The target is a PfkB family carbohydrate kinase from an unclassified Mesorhizobium.

Target sequence: MRRLSYDFSTGRDKDYFAAICPLVTTAFLSASDMNDPETEAFIRELHSLGAPMVCVTQGVRGAVFSDGRSTFRQGIVQAKVVDTMGAGDAFIAGFLSATIQGAAIEASLLHGAKSAAAACEWEGAFGYPHPAK

Starting minibinder sequence: SLEEIRKILYESLDEISKEYGGKYSIEDLKELIELVLKTLEMGASPKEIEEFEKDPRENLFRIPGVYLTPNPNN

Predicted structure:
């Protein structure tokens, strides 16, 4: 079972995609500034480079996940926004946590969205240390 | 160098596995090492690589954006 993911964040370097995608099970990308056709093109590109699964977060439009055959969409979970720092990290951690426990993709996306919402509402709700930056 | 970092980490695999109580298989750790080394190759300056080499075992788990999920034992 493959257990590695990489978050490209807002990076767009094609050589970097090509180097990393073969090494992971899931590639995450932040693309709140992309429209749907642009997002779909990046998803296809990352799959073609070897990422078996791709998840793109889109800010207020939520997230899109693709396993190469099906596309899954998750809207945001409503939150009283206090601090958006760490919301992306919280989404990824929540998604992966649910996936580890055997949840289906839809349930894992919802858990990620709930984790992101919780992080936005409470300073320190994202309670795990992360590497620098 | 990256090759020196790889050698140190591979020689330490059993110790790293024990340190984390078996949360990660040897295979998982090898995959993590290669992903981390690739991120360093593609994005790290020589000085950043030198700093990584000072404590590769600790730094292996401190690369932004890299997620390794543990074995599914609750």
């Amino acid at each position: 079972m493959r257990r590695l993911s990489y978050d490209f964040s807002t990076g767009r370097d094609k050589d970097y995609f090509a180097a990393i995608c073969p090494l992971v099970t899931t590639a995450f990308l932040s693309a709140s500034d992309m429209n749907d056709p642009e997002t779909e093109a990046f998803i296809r590109e990352l799959h073609s480079l070897g990422a078996p699964m791709v998840c793109v977060t889109q800010g207020v439009r939520g997230a899109v996940f693709s396993d190469g055959r099906s596309t899954f969409r998750q809207g945001i979970v409503q939150a009283k926004v206090v601090d958006t720092m760490g919301a992306g990290d919280a989404f990824i951690a929540g998604f992966l946590s649910a996936t580890i426990q055997g949840a289906a993709i839809e349930a894992s996306l919802l858990h990620g969205a709930k984790s992101a919402a919780a992080a936005c509402e409470w300073e320190g709700a994202f309670g795990y240390p992360h590497p620098a930056k | 160098s990256l090759e020196e970092i790889r050698k140190i980490l591979y020689e330490s695999l059993d110790e790293i596995s024990k340190e984390y109580g078996g949360k990660y298989s040897i295979e998982d750790l090898k995959e993590l090492i290669e992903l981390v080394l690739k991120t360093l190759e593609m994005g790290a300056s020589p000085k950043e690589i030198e700093e990584f080499e000072k404590d590769p075992r600790e730094n292996l788990f401190r690369i932004p954006g890299v997620y390794l999920t543990p074995n599914p034992n609750n």

Every structure and binding outcome described here is a computed prediction, and none has been measured.

The first trial combines the binder mutations p.Leu35Tyr and p.Tyr67Trp, and computed binding goes down sharply. Leu35, on the binder's second helix, originally lies against a hydrophobic patch formed by target Leu4, Ile20, Leu23 and Val24. Tyr67, on the binder's strand, pairs backbones with target Ser5, hydrogen bonds to Asp89 and rests on Ile92 and Leu96. The variant cannot be placed reliably on the target. Both new side chains are larger and may crowd their sites, but their effects cannot be separated.

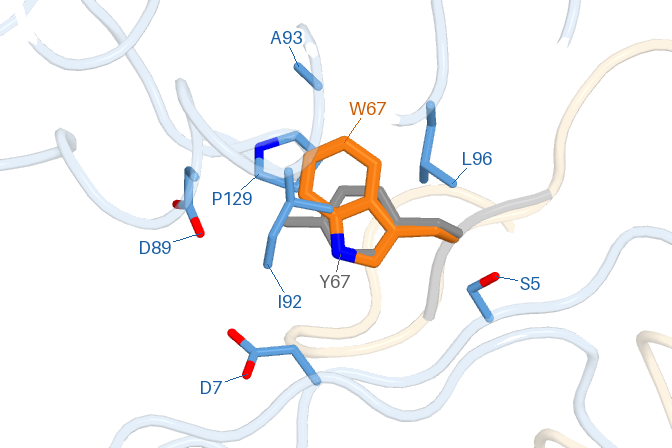
Binder p.Tyr67Trp near target Ser5, Asp89, Ile92 and Leu96, with the old side chain gray, the new one orange and target residues blue. These views use one predicted model apiece and draw its polar contacts as dashes; a bond that most other predictions lack is treated as absent in the text.

The mutation p.Pro70Gln is predicted to be tolerated, with essentially no change. Proline and glutamine alike only graze target Arg3 and Ile100 from this loop position, so there seems little to gain or lose. The starting design remains the current lead.

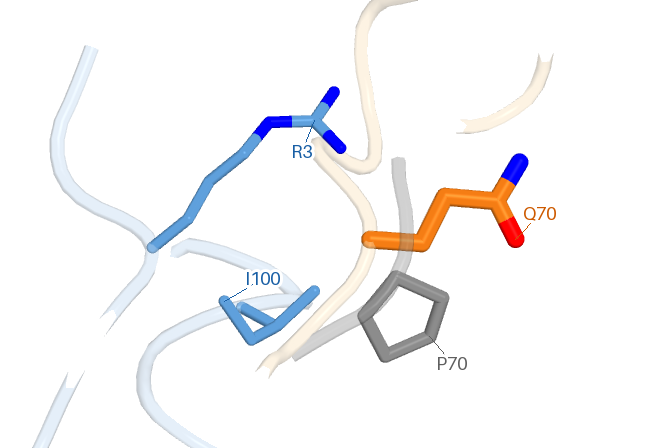
Binder p.Pro70Gln beside target Arg3 and Ile100.

With p.Leu35Glu, the binder is far less likely to bind, by the model. No dependable bound arrangement emerges. A carboxylate facing target Leu4, Ile20, Leu23 and Val24 would shed water without finding a charged partner, which probably explains the loss.

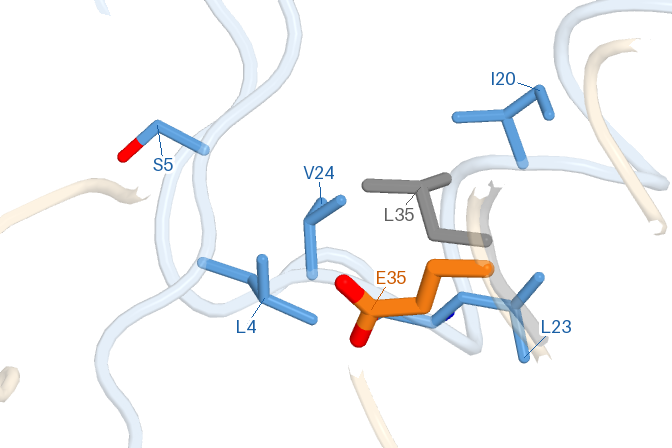
Binder p.Leu35Glu, laid onto the earlier design's pose, among target Leu4, Ile20, Leu23 and Val24.

Next, p.Ile63Pro is expected to hurt. Neither residue makes lasting contact with the target, so contacts do not explain this result. Proline might restrict the loop leading into the binder's strand.

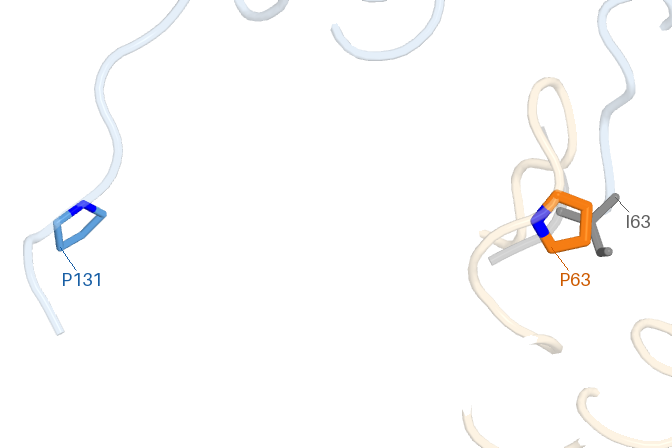
Binder p.Ile63Pro near target Pro131.

The strand mutation p.Leu68Ile is predicted to boost binding, and it enters the current lead. Leucine touches target Arg3 and Leu4, whereas isoleucine touches only Leu4. Nearby, binder Pro70 gains a backbone hydrogen bond to target Arg3 and binder Asn71 settles against that arginine, while binder Tyr67 loses its hydrogen bond to target Asp89. Beta-branched residues favor extended backbones, so isoleucine may steady the strand that pairs with the target.

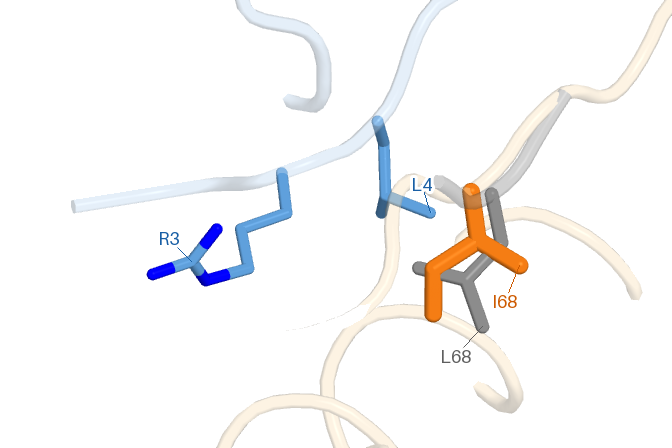
Binder p.Leu68Ile alongside target Arg3 and Leu4.

Together, p.Leu35Phe and p.Lys38Arg are predicted to be severely damaging. Binder Lys38 sits a helical turn from Leu35 and lies across target Ala19, Ile20 and Leu23, presumably using its aliphatic stem. The model finds no convincing complex for the variant. Two bulkier neighbors may overfill this shared surface, although neither can be blamed individually.

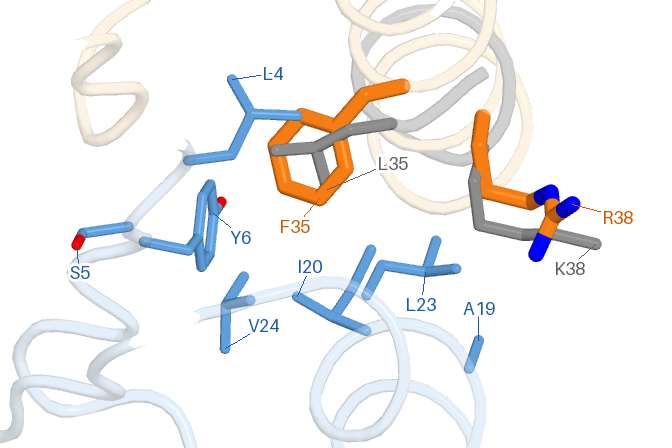
Binder p.Leu35Phe and p.Lys38Arg facing target Leu4, Ala19, Ile20, Leu23 and Val24.

Pairing p.Asp28Gln with p.Leu35Phe also sends computed binding steeply down. In the current lead, Asp28 on the second helix forms a salt bridge with target Arg3, which neutral glutamine cannot reproduce. The variant's placement is again uncertain. Phe35 is common to this trial and the previous one, making it a suspect, but neither trial isolates it.

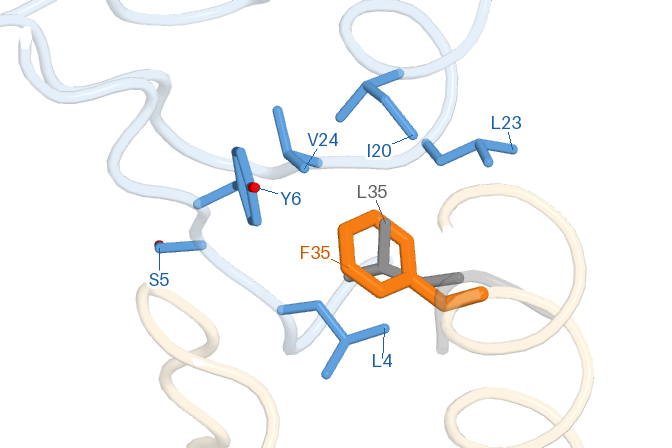
Binder p.Leu35Phe among target Leu4, Tyr6, Ile20, Leu23 and Val24.

On its own, p.Asp28Ile is predicted to diminish binding. Isoleucine still touches target Arg3 and also reaches Leu4, but the salt bridge is gone. The added nonpolar contact apparently does not repay the lost charge pairing.

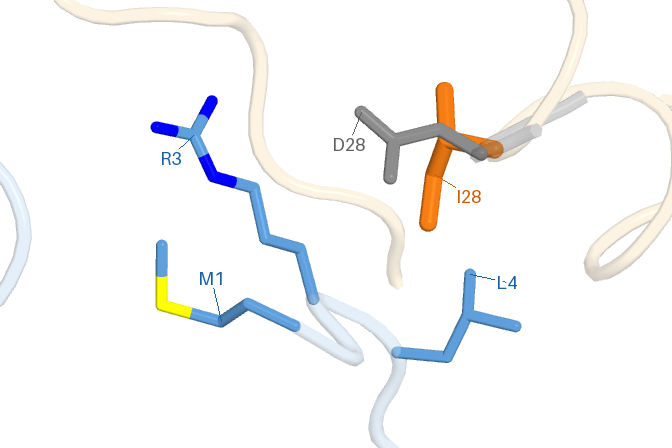
Binder p.Asp28Ile next to target Arg3 and Leu4.

The mutation p.Leu35Val leaves the binder less likely to bind, by the model. The shorter side chain keeps target Leu23 but no longer reaches Leu4, Ile20 or Val24. Binder Ile68 picks up contact with target Arg3, while binder Pro70 loses its hydrogen bond to that residue. Valine seems too small to span the patch, and it is also a poorer helix former than leucine.

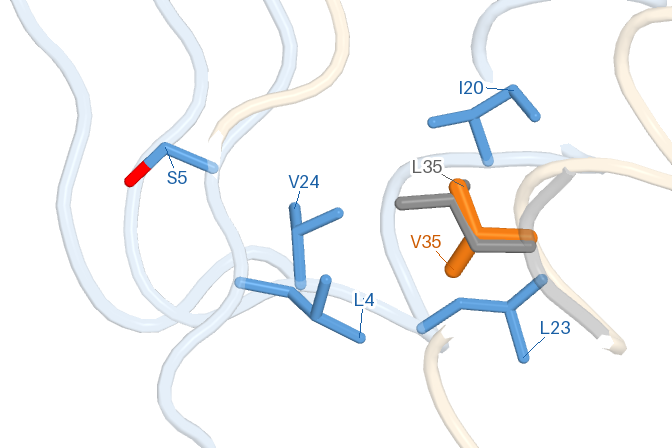
Binder p.Leu35Val opposite target Leu4, Ile20, Leu23 and Val24.

The combination of p.Thr39Ile and p.Gly43Ile is predicted to be advantageous, and both join Ile68 in the current lead. On the second helix, Ile39 preserves the threonine's contact with target Tyr6, exchanging a hydroxyl for hydrocarbon. Ile43 reaches target Tyr16, where glycine made no stable contact. Fuller hydrophobic coverage of the two rings is a plausible cause, as is removing a flexible glycine from the helix, but the credit belongs to the pair.

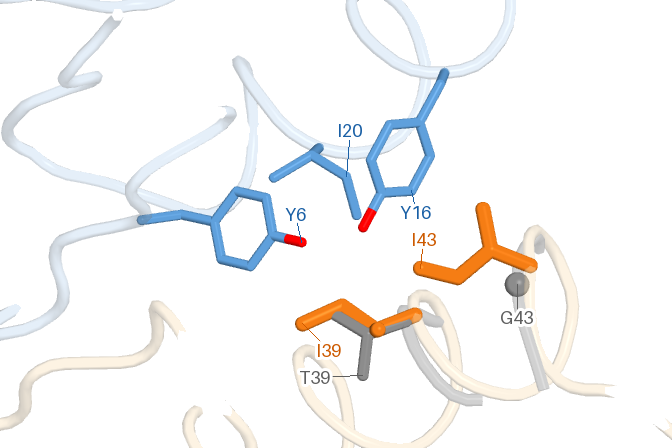
Binder p.Thr39Ile and p.Gly43Ile near target Tyr6, Tyr16 and Ile20.

Tried in this updated lead, p.Leu35Val is again expected to hurt. Valine now touches target Leu4 as well as Leu23, yet still misses Ile20 and Val24. The isoleucines farther along the helix do not appear to compensate for its short reach.

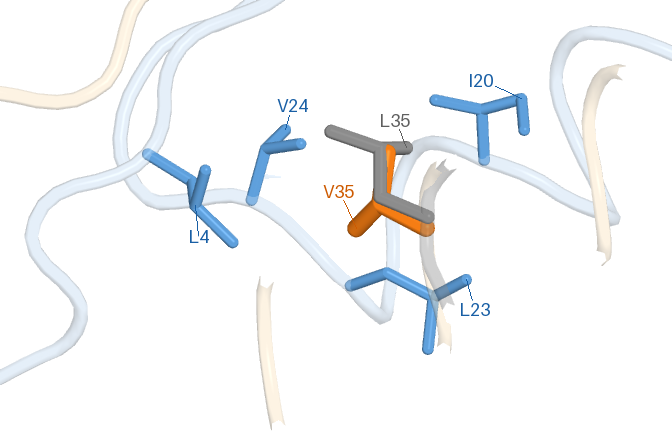
Binder p.Leu35Val near target Leu4, Ile20, Leu23 and Val24.

Computed binding holds about level with p.Glu34Asn, and the current lead stays. Both side chains merely brush target Leu23, suggesting that the charge at this helix position matters little.

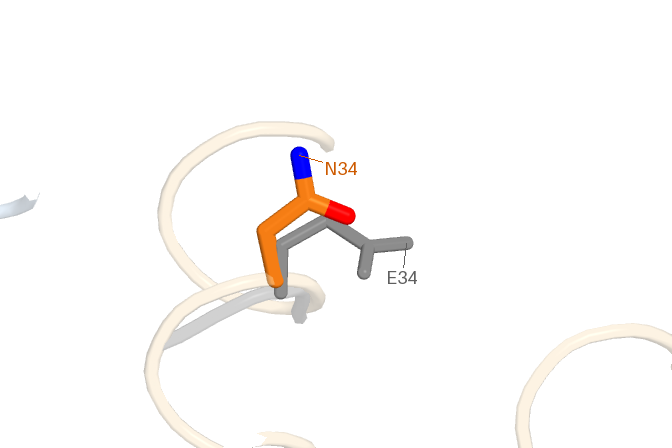
Binder p.Glu34Asn, with no target residue close enough to be drawn.

The mutation p.Glu31Thr is predicted to be damaging. Glutamate on the second helix lies against target Arg2, whereas threonine touches Leu4 instead. Although no salt bridge is modelled here, a long acidic side chain may suit the neighboring arginine better, and threonine may also weaken the helix.

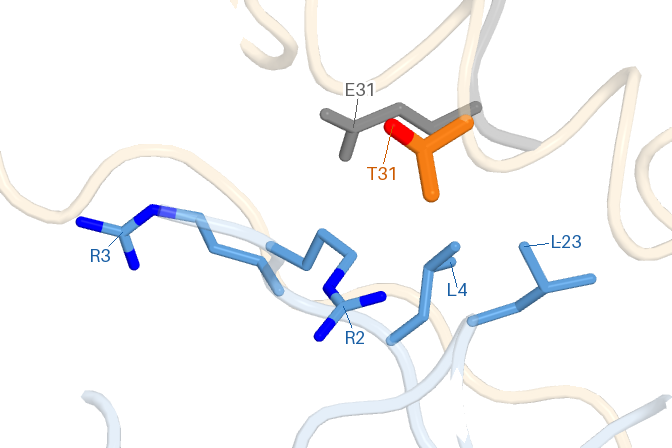
Binder p.Glu31Thr near target Arg2, Arg3, Leu4 and Leu23.

Introduced alone, p.Leu35Phe is predicted to diminish binding. The ring retains all four of leucine's target partners and adds Tyr6. Binder Tyr67 gains contact with target Ser5, but binder Leu32 loses its contact with target Leu4. The larger ring may therefore fit only by displacing its neighbors, so touching more residues need not mean fitting better. The decline is milder than for the double mutants containing Phe35, though those arise from an earlier lead.

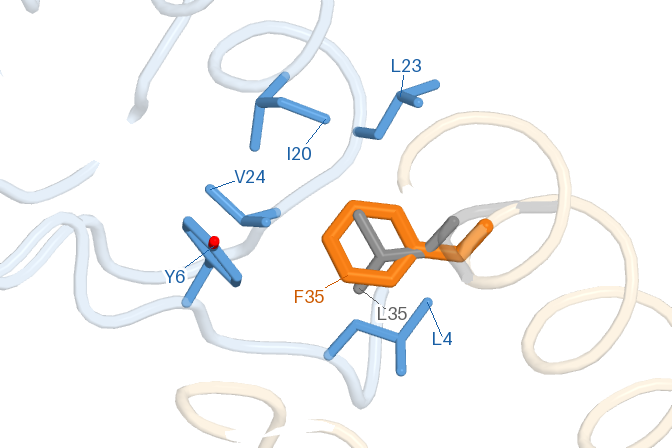
Binder p.Leu35Phe against target Leu4, Tyr6, Ile20, Leu23 and Val24.

The loop mutation p.Thr69Val is predicted to be tolerated without clear gain, and is not carried forward. Valine keeps the backbone pairing with target Arg3 and the contact with Ile100, but lacks the hydroxyl that also bonds to the Arg3 backbone. That extra bond appears dispensable when the side chain's shape is preserved.

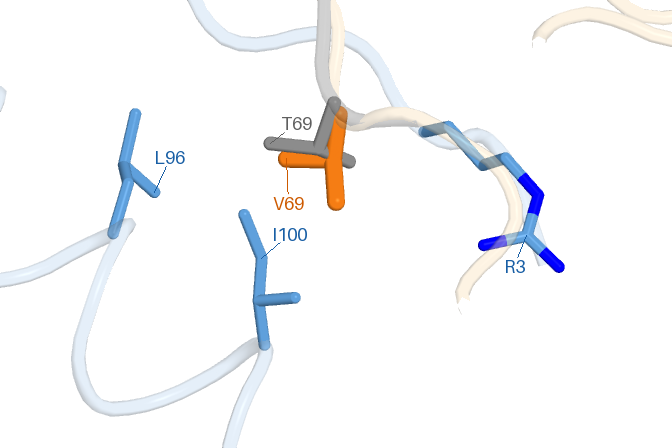
Binder p.Thr69Val near target Arg3, Leu96 and Ile100.

With p.Leu35Ser and p.Gly65Phe together, computed binding falls drastically. No credible complex is obtained. Small, polar serine would leave the hydrophobic patch poorly covered. Binder Gly65, in the loop before the strand, shares a backbone hydrogen bond with target Asp7, which a bulky phenylalanine could disturb. Either mutation, or both, may be responsible.

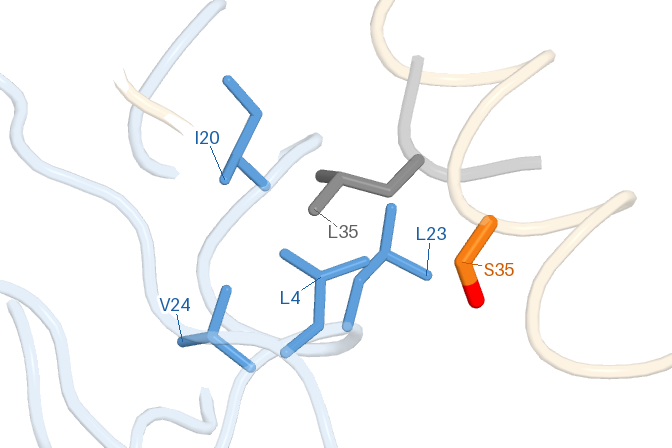
Binder p.Leu35Ser facing target Leu4, Ile20, Leu23 and Val24.

The charge reversal p.Glu27Lys is expected to help, and it becomes part of the current lead. Neither side chain at this second-helix position maintains contact with the target, so the interface offers no direct explanation. A change in the binder's own charge balance is one possibility.

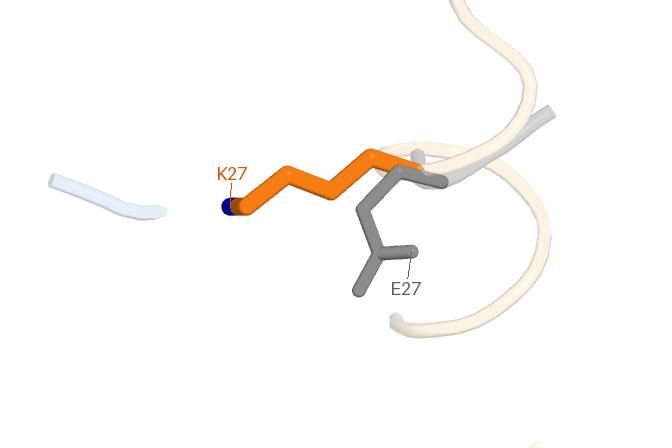
Binder p.Glu27Lys, with no target residue near enough to be shown.

The mutation p.Leu32Glu makes the binder much less likely to bind, by the model. Leu32, on the second helix, covers target Leu4, and with glutamate there the binder has no well-defined position on the target. As at position 35, burying a charge against this hydrophobic surface is the probable cost.

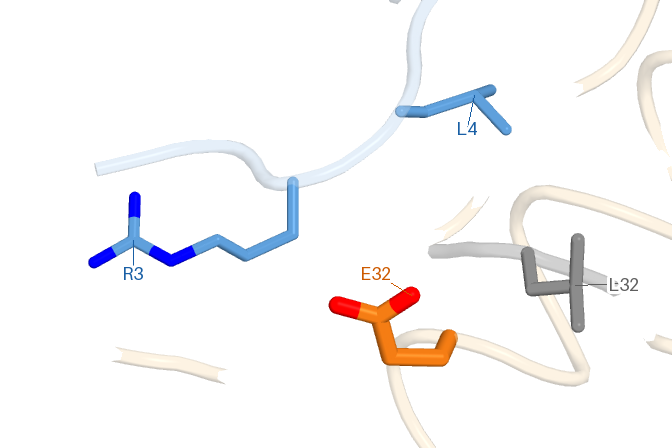
Binder p.Leu32Glu beside target Arg3 and Leu4.

The best design overall carries p.Glu27Lys, p.Thr39Ile, p.Gly43Ile and p.Leu68Ile. It is predicted to be far more likely to bind than the starting design, and its interface is modelled with confidence.

Final minibinder sequence: SLEEIRKILYESLDEISKEYGGKYSIKDLKELIELVLKILEMIASPKEIEEFEKDPRENLFRIPGVYITPNPNN

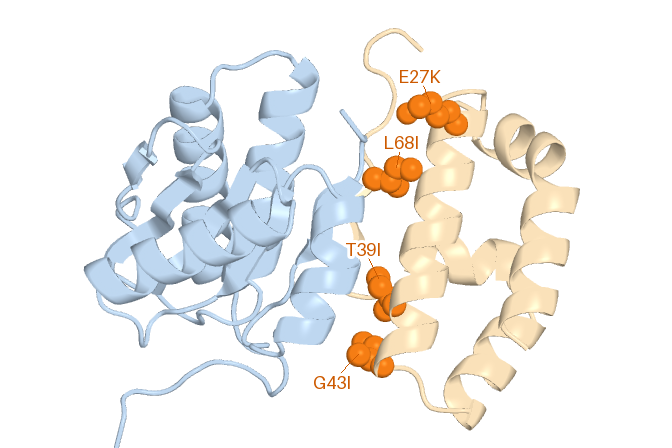
The whole final complex, with the target pale blue, the binder pale orange and side chains that differ from the start shown as orange spheres.

For this target, the predictions favor a helix with a closely fitted hydrophobic face. Binder position 35 prefers leucine against target Leu4, Ile20, Leu23 and Val24, since smaller, aromatic and acidic replacements all fare worse. Binder Leu32 covers target Leu4, while Lys38 and Met42 continue the surface over the target helix around Ala19. Isoleucines at binder positions 39 and 43 are favored as a pair against target Tyr6 and Tyr16. At the edge, acidic Asp28 and Glu31 suit target Arg3 and Arg2, and Lys27 is preferred for reasons the contacts leave open.

The predictions also favor keeping the binder segment from Gly65 to Thr69 paired through its backbone with target Asp7, Ser5 and Arg3. Its side chains supply nonpolar contact: Val66 on target Tyr6, Tyr67 on Ile92 and Leu96, and preferably isoleucine at 68 on Leu4. Binder positions 34, 69 and 70 accept the replacements tried. The changes to avoid, by the model, are negative charge at 32 or 35, a different size at 35, loss of the acidic residues at 28 and 31, and proline at 63.